# Fitting a helical binder to an RTX toxin-activating acyltransferase

The site on this RTX toxin-activating lysine-acyltransferase from Alphaproteobacteria posed a problem of mixed chemistry. Hydrophobic side chains lay among acidic and basic ones, so a binder had to cover greasy surface without stripping water from charges it could not pair. All structures and binding outcomes described here came from computation rather than experiment.

Target sequence: MTDTNPAPKTVAQMLGEITWLMTQSPIHKQLFIGDLEWFAMPAILVEQFRIFYGPNSPAAVALWAMVSEDTEERLKAGANKLRADEWQGGDRPWLIELIAPFGAQDEILADLSNTVFGGKPFSFHTATPDGQRVVKVYEAAEPSTLN

Starting binder, 63 residues: DDEESEEALMEAARMDRILQILQDRNNAAALRRLLKEIPPSFSPRVRARLRRVILSMLEEVEQ

Predicted complex (target, then binder):
């Protein structure tokens, strides 16, 4: 039996794709390589990330956390970093990072809702038109059908 | 007035998060690079605000 499917990607390969996406983002490429330790690695190691692929390359990555009430309050108050233990500290779903340098963020949110969060609400940061950072809760438009 | 797309607003929030990290570590060089690379897809009002924020951060970091 010859296996022609690609082998599962390693942590290093996934980090490479995420880092490549960061270089395509003017804001994310300003981080240090050492920032990957707190920025991406916790999510990768607990498998709370998803790389979205375009026709020829990675196109986006989402990193999410399941946080405690205390961590949620810190995020609402504007905390910019999570400790490694906060990524799985509770049951409150948060999209922590979305790197989508080629767009399609609304479609990505809908896909995460359907395939990761099972239609349950999740929180994320956005901004007002005046530029103030605020929390938004993604709500699925209607319950999924059983078929 | 043009409305900002939801995608641009989400990206602006990510930019704000990264800007604060750069300010907290006093990384003036990175702040200057971002000043040149504010996405042209943002509305003029949002771009002007981000420029003012970055310039204010640079002044504070370099004091």

Each variant was made from the incumbent, the best design at that point, and its mutations were carried forward only if it became the new incumbent. Target residues are identified as such; all others belong to the binder.

## The end of helix 1 and its neighbours

When M15Y and R25W were introduced into the starting design, predicted binding declined steeply. M15 had rested against target I27, while R25 had lain on target F32 and formed a salt bridge with target D35. Tryptophan could not replace that charge pair, but the variant had no reliable placement on the target, and neither mutation could be blamed alone.

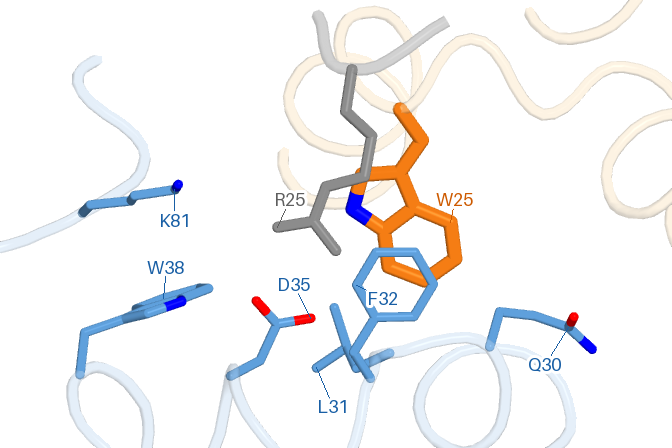
R25W overlaid on the earlier pose, with the old side chain gray, the new one orange and target residues, including F32, D35 and K81, blue. These views use one predicted model apiece and draw its polar contacts as dashes; the discussion ignores those that don't recur across predictions.

Modelled engagement of the target by the R25D/R33H variant persisted essentially unchanged. D25 gave up the salt bridge and put a like charge near target D35, and H33 lost the hydrogen bond to target Q30. Elsewhere, R14 gained contact with target L98. Both replaced arginines therefore seemed dispensable.

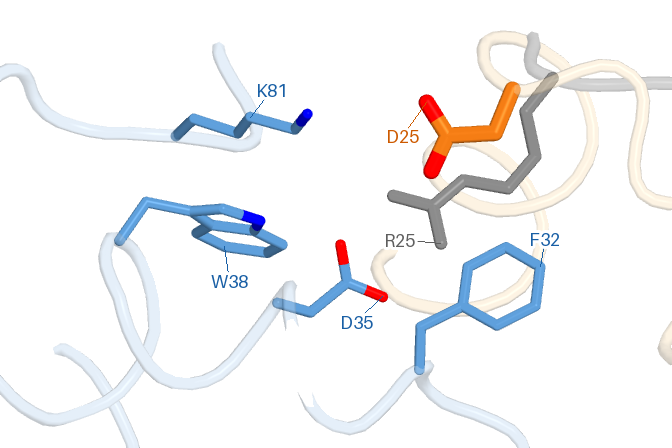
R25D beside target F32, D35, W38 and K81.

What Q20S with V46L produced was tighter predicted binding. Q20 had hydrogen-bonded to target N80 and R133, and the shorter serine kept only the N80 bond. On helix 3, V46 had grazed target P129, whereas leucine also brushed target D130 and G131. D16 now packed against target R133, and R49 gained a salt bridge with target D130. A better fit along this loop may have helped, though neither mutation was tested alone. Both entered the new incumbent.

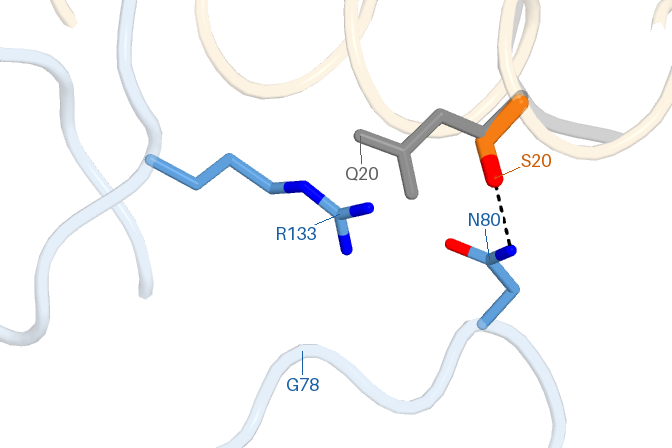
Q20S with target G78, N80 and R133.

## The charged middle of helix 1

The R14Q/D16N variant's predicted grip on the target was far looser than the incumbent's. R14 had paired with target E97 and hydrogen-bonded to the backbone of target L98, while D16 had paired with target R133. Neutral amides can form hydrogen bonds but not salt bridges, which may explain why no dependable bound arrangement emerged.

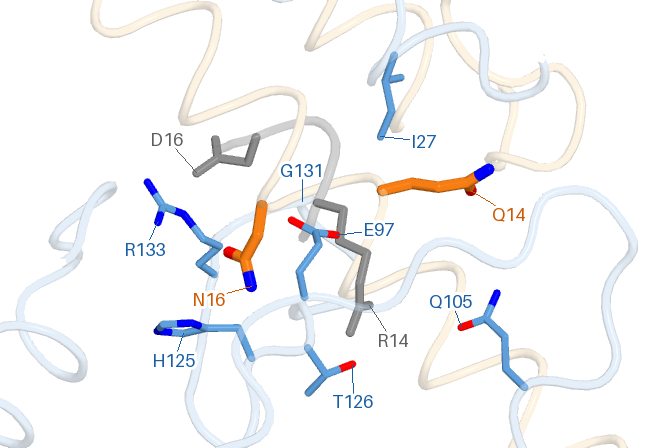
R14Q and D16N overlaid on the earlier pose, near target E97, H125 and R133.

The D16N/V53I variant showed much poorer computed binding. It could not be placed with confidence either. V53 had made no steady contact with the target, so suspicion fell on the lost charge opposite target R133, although isoleucine might instead have disturbed the binder's own packing.

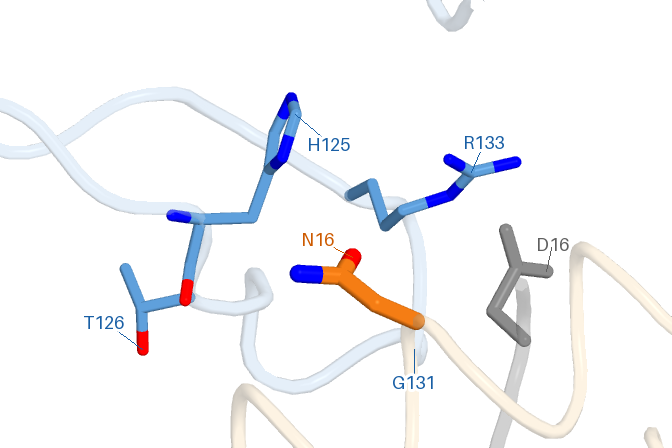
D16N overlaid on the earlier pose, near target H125, T126, G131 and R133.

## The start of helix 1 and the flank of helix 2

When E6T and R33A were introduced into the incumbent, predicted binding held about steady. T6 lost the salt bridge to target K136, and A33 lost the hydrogen bond to target Q30. Such peripheral polar contacts may have been worth little because water competes well for them.

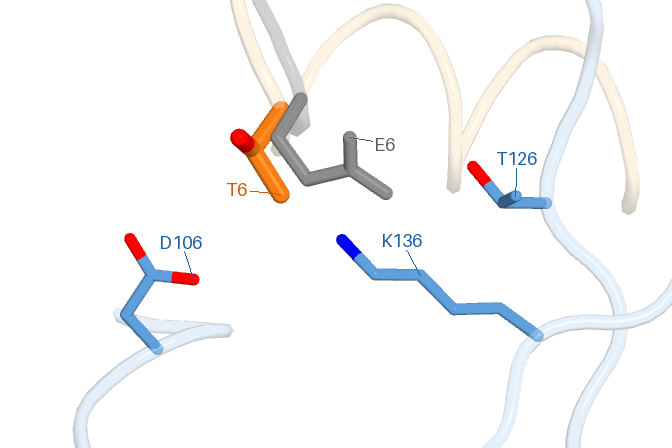
E6T with target D106, T126 and K136.

Engagement by the S5T/I18V variant was predicted to remain much the same. Position 5 made no lasting target contact with either side chain. I18 had touched target I27 and L31, and the smaller valine reached only I27. I21 picked up target L31, perhaps compensating.

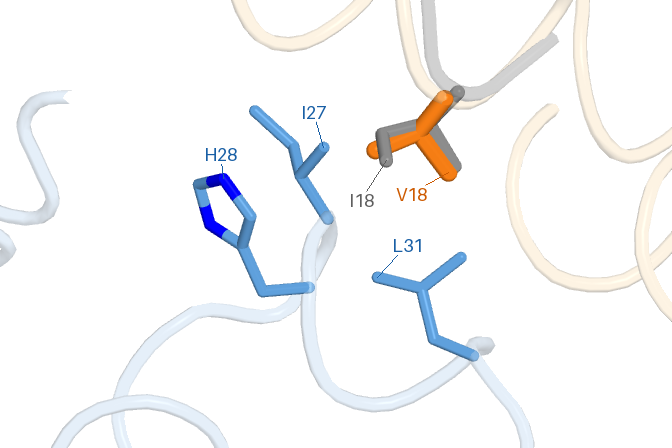
I18V beside target I27, H28 and L31.

What E6D with A30L produced was far weaker modelled binding. No trustworthy complex emerged to show why. E6 had paired with target K136, but that pair had already been lost without evident cost. The likelier problem was position 30, where alanine had skimmed target Q30 and leucine may have lacked room.

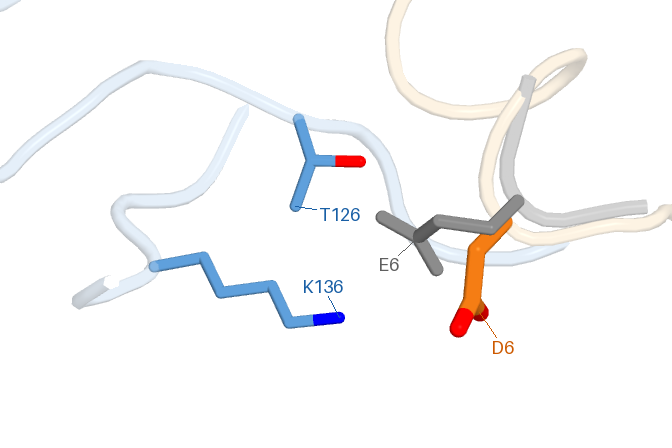
E6D with target T126 and K136.

## Helix 1 along the target's strands

The A13D/E37F variant's computed grip was neither appreciably tighter nor looser than before. D13 kept alanine's contacts with target H125 and T126 and formed a salt bridge to target R133, while D16 lost its own. One acid had apparently stood in for another. F37 lay against target P26, as glutamate had.

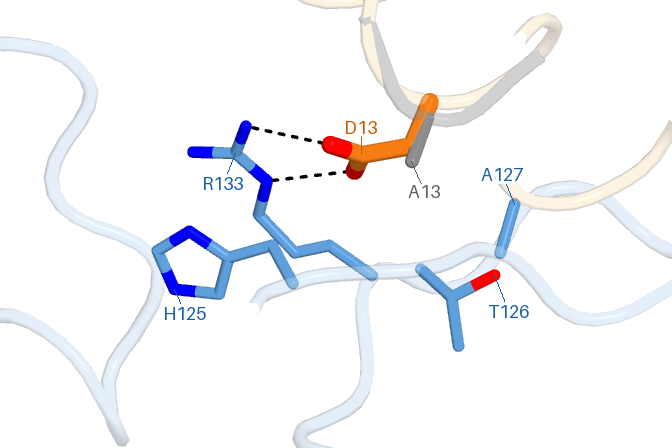
A13D among target H125, T126, A127 and R133.

The E11N/R14Q variant showed much poorer predicted binding. E11 had only brushed target I27 and Q105, whereas R14 had engaged target E97 and L98. The variant gave no reliable structure of the complex, but the arginine seemed the more consequential loss.

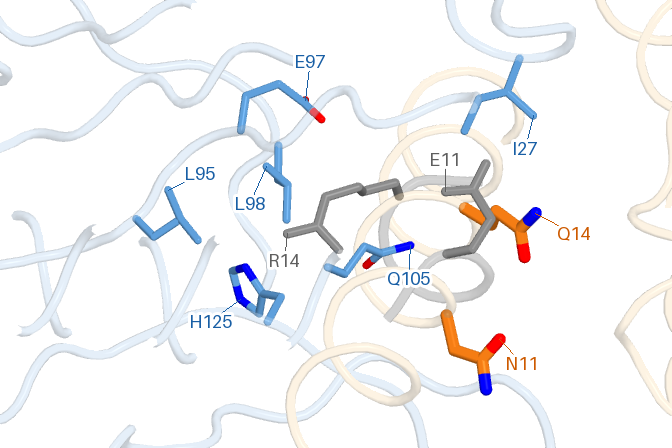
R14Q and E11N overlaid on the earlier pose, near target I27, E97, L98 and Q105.

When M10Q and D16A were introduced, modelled binding fell sharply. M10 had nestled among target Q105, L109 and F124, a largely hydrophobic setting that would probably suit an amide poorly. Alanine also removed the charge facing target R133. With the variant's placement uncertain, the two costs could not be separated.

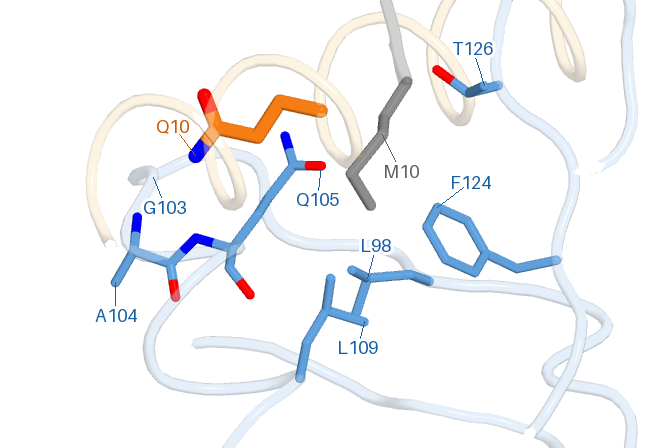
M10Q overlaid on the earlier pose, near target Q105, L109 and F124.

Predicted engagement by the E6I/A13K variant waned. I6 lost the salt bridge to target K136. K13 still touched target H125 and T126 but also pressed on target R133, bringing positive charges together. The helix may have shifted in response, since L9 lost its backbone hydrogen bond with target A127, and E7 and M10 lost contacts with target Q105.

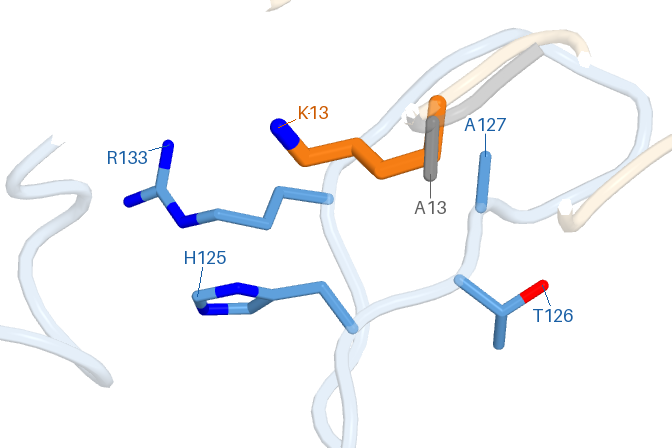
A13K among target H125, T126, A127 and R133.

## The loop and helix bordering the site

What L9F with L34D produced was much weaker predicted binding. L9 had lain against target A127, and L34 had covered target I27 and Q30. No convincing complex was obtained. Placing a carboxylate against the hydrophobic target I27 was a plausible cost, though the bulk of F9 could also have mattered.

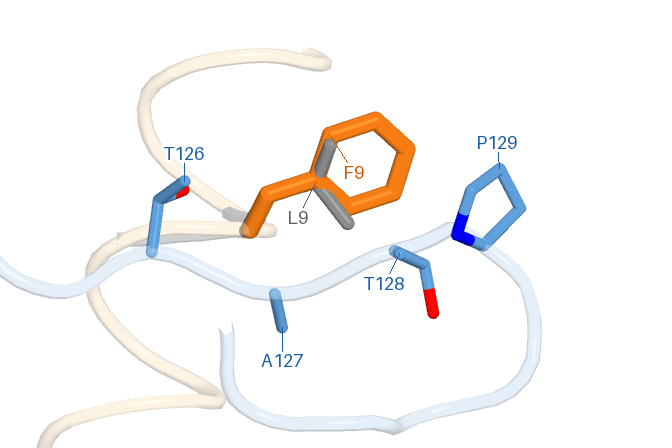
L9F beside target T126, A127, T128 and P129.

The L46F/R49Y variant's modelled grip was far looser than before. L46 had skirted the target's P129 to G131 loop, and R49 had paired with target D130. Neither aromatic replacement kept a steady target contact, and E7, D16 and R25 lost contacts too, suggesting a disturbance that reached beyond helix 3.

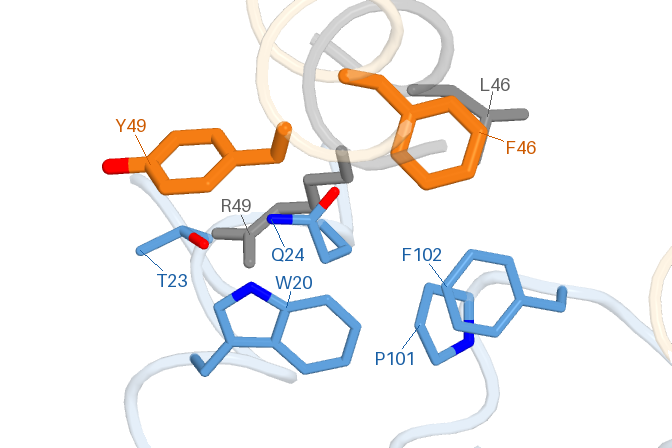
L46F and R49Y, with the old binder overlaid on the new pose and target W20, T23, Q24, P101 and F102 drawn.

The M15A/A30T variant showed far poorer computed binding. Its position on the target was unresolved. Alanine presumably could not cover target I27 as M15 had. Threonine, meanwhile, added a branched side chain near target Q30, and it is generally less favorable in a helix than alanine.

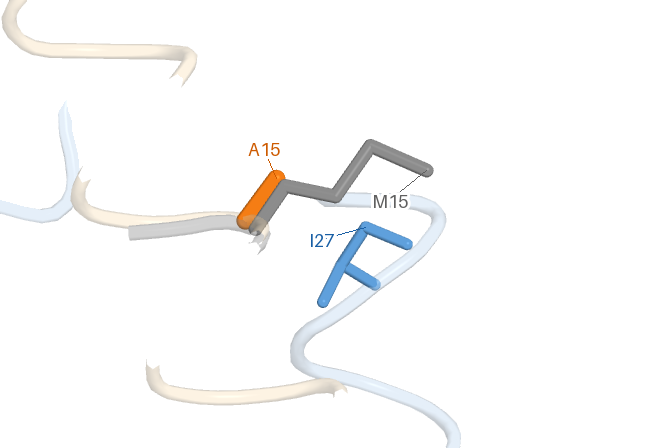
M15A opposite target I27.

When M15F and N27D were introduced into the incumbent, predicted binding improved. F15 kept the contact with target I27, perhaps offering a broader, more rigid hydrophobic face. D27, like the asparagine before it, only grazed target F32. Elsewhere, M10 gained a backbone hydrogen bond to target T126, I18 reached target H28, and S20 bonded to target R133, although R49 lost its salt bridge and D16 some packing. Credit could not be divided between the mutations, and both were carried into the new incumbent.

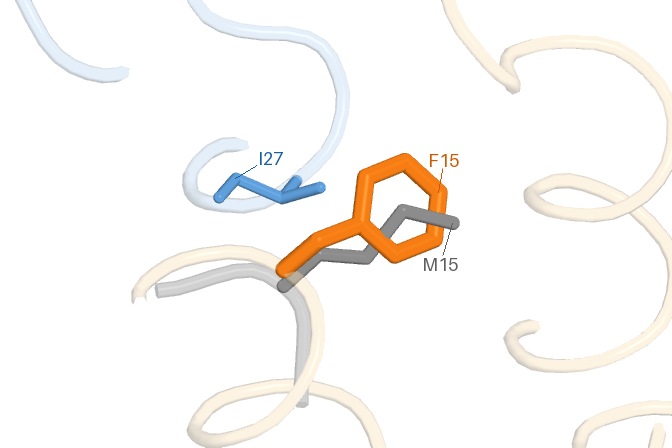
M15F opposite target I27.

## The central turns of helix 1

Modelled engagement by the R14Q/I18V variant weakened. Q14 hydrogen-bonded to the backbone of target L98 but lost the salt bridge to target E97. V18 kept target I27 and let go of target H28 and L31. Because valine had been tolerated in an earlier design, the missing charge was the likelier cause.

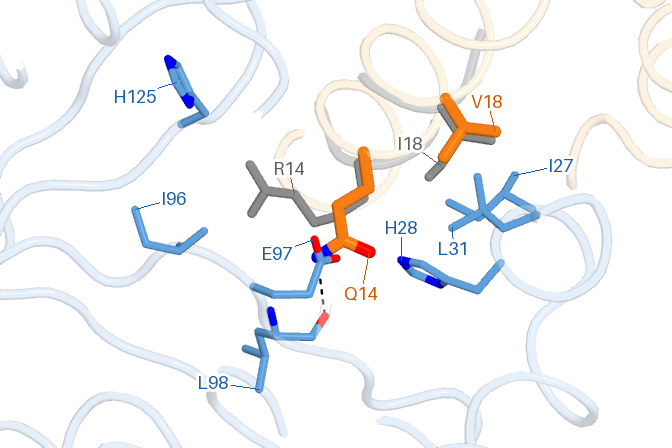
R14Q and I18V with target I27, H28, L31, E97 and L98.

What E11K with D16N produced was essentially unaltered predicted binding. Position 11 barely reached target Q105 with either charge. N16 lost the salt bridge but packed against target R133 and hydrogen-bonded to the backbone of target G131. Given the earlier D16N results, the need for an acid here seemed to depend on the rest of the binder.

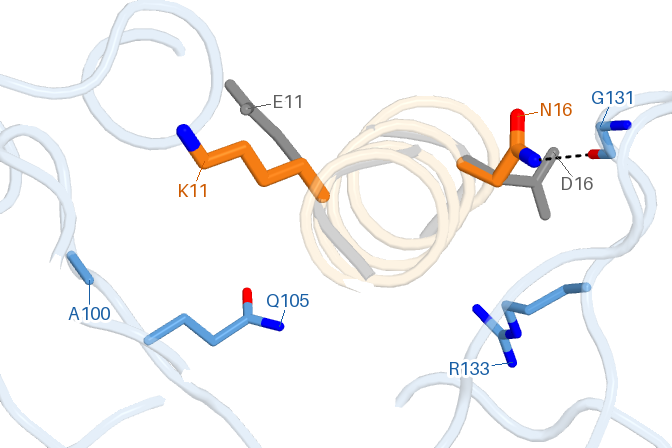
D16N and E11K with target A100, Q105, G131 and R133.

The D16Q/I18S variant's predicted grip was much looser than the incumbent's. Q16 traded the salt bridge for the same contacts that N16 had made, which pointed toward position 18. Serine touched target I27 and hydrogen-bonded to its backbone, but left target H28 and L31. The new bond probably did not repay the loss of hydrophobic bulk.

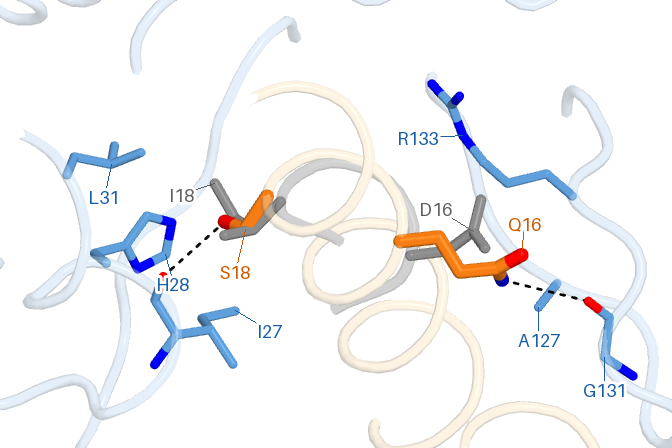
I18S and D16Q with target I27, H28, L31, G131 and R133.

## The whole interface

The best design carried M15F, Q20S, N27D and V46L. It was predicted to bind far better than the start, and its interface was modelled with confidence.

Final sequence: DDEESEEALMEAARFDRILSILQDRNDAAALRRLLKEIPPSFSPRLRARLRRVILSMLEEVEQ

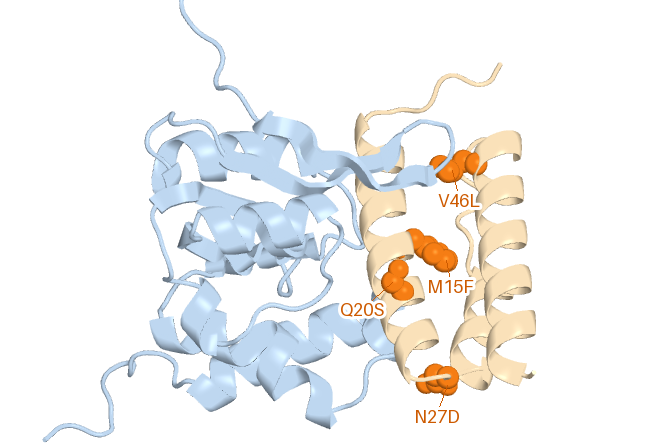
The final complex, with the target pale blue, the binder pale orange and side chains that differ from the start as orange spheres.

The predictions favored an interface carried by helix 1, although paired mutations left each positional preference an inference. They favored hydrophobic side chains in several places: methionine at 10 against target L109 and F124, phenylalanine at 15 and leucine at 34 against target I27, and isoleucine at 18 beside target H28 and L31. Among the charges, arginine at 14 opposite target E97 had the most consistent support. An acid facing target R133 also suited the site, though asparagine at 16 sufficed in one setting. R17 and I21 contacted the target as well but were never varied.

The predictions also favored serine at 20 together with leucine at 46, and alanine at 30, while the polar contacts at 6, 25 and 33 appeared expendable. They weighed against polar replacements at 10, 18 and 34, a neutral amide at 14, lysine at 13 beside target R133, larger side chains at 30, and a pair of aromatics at 46 and 49.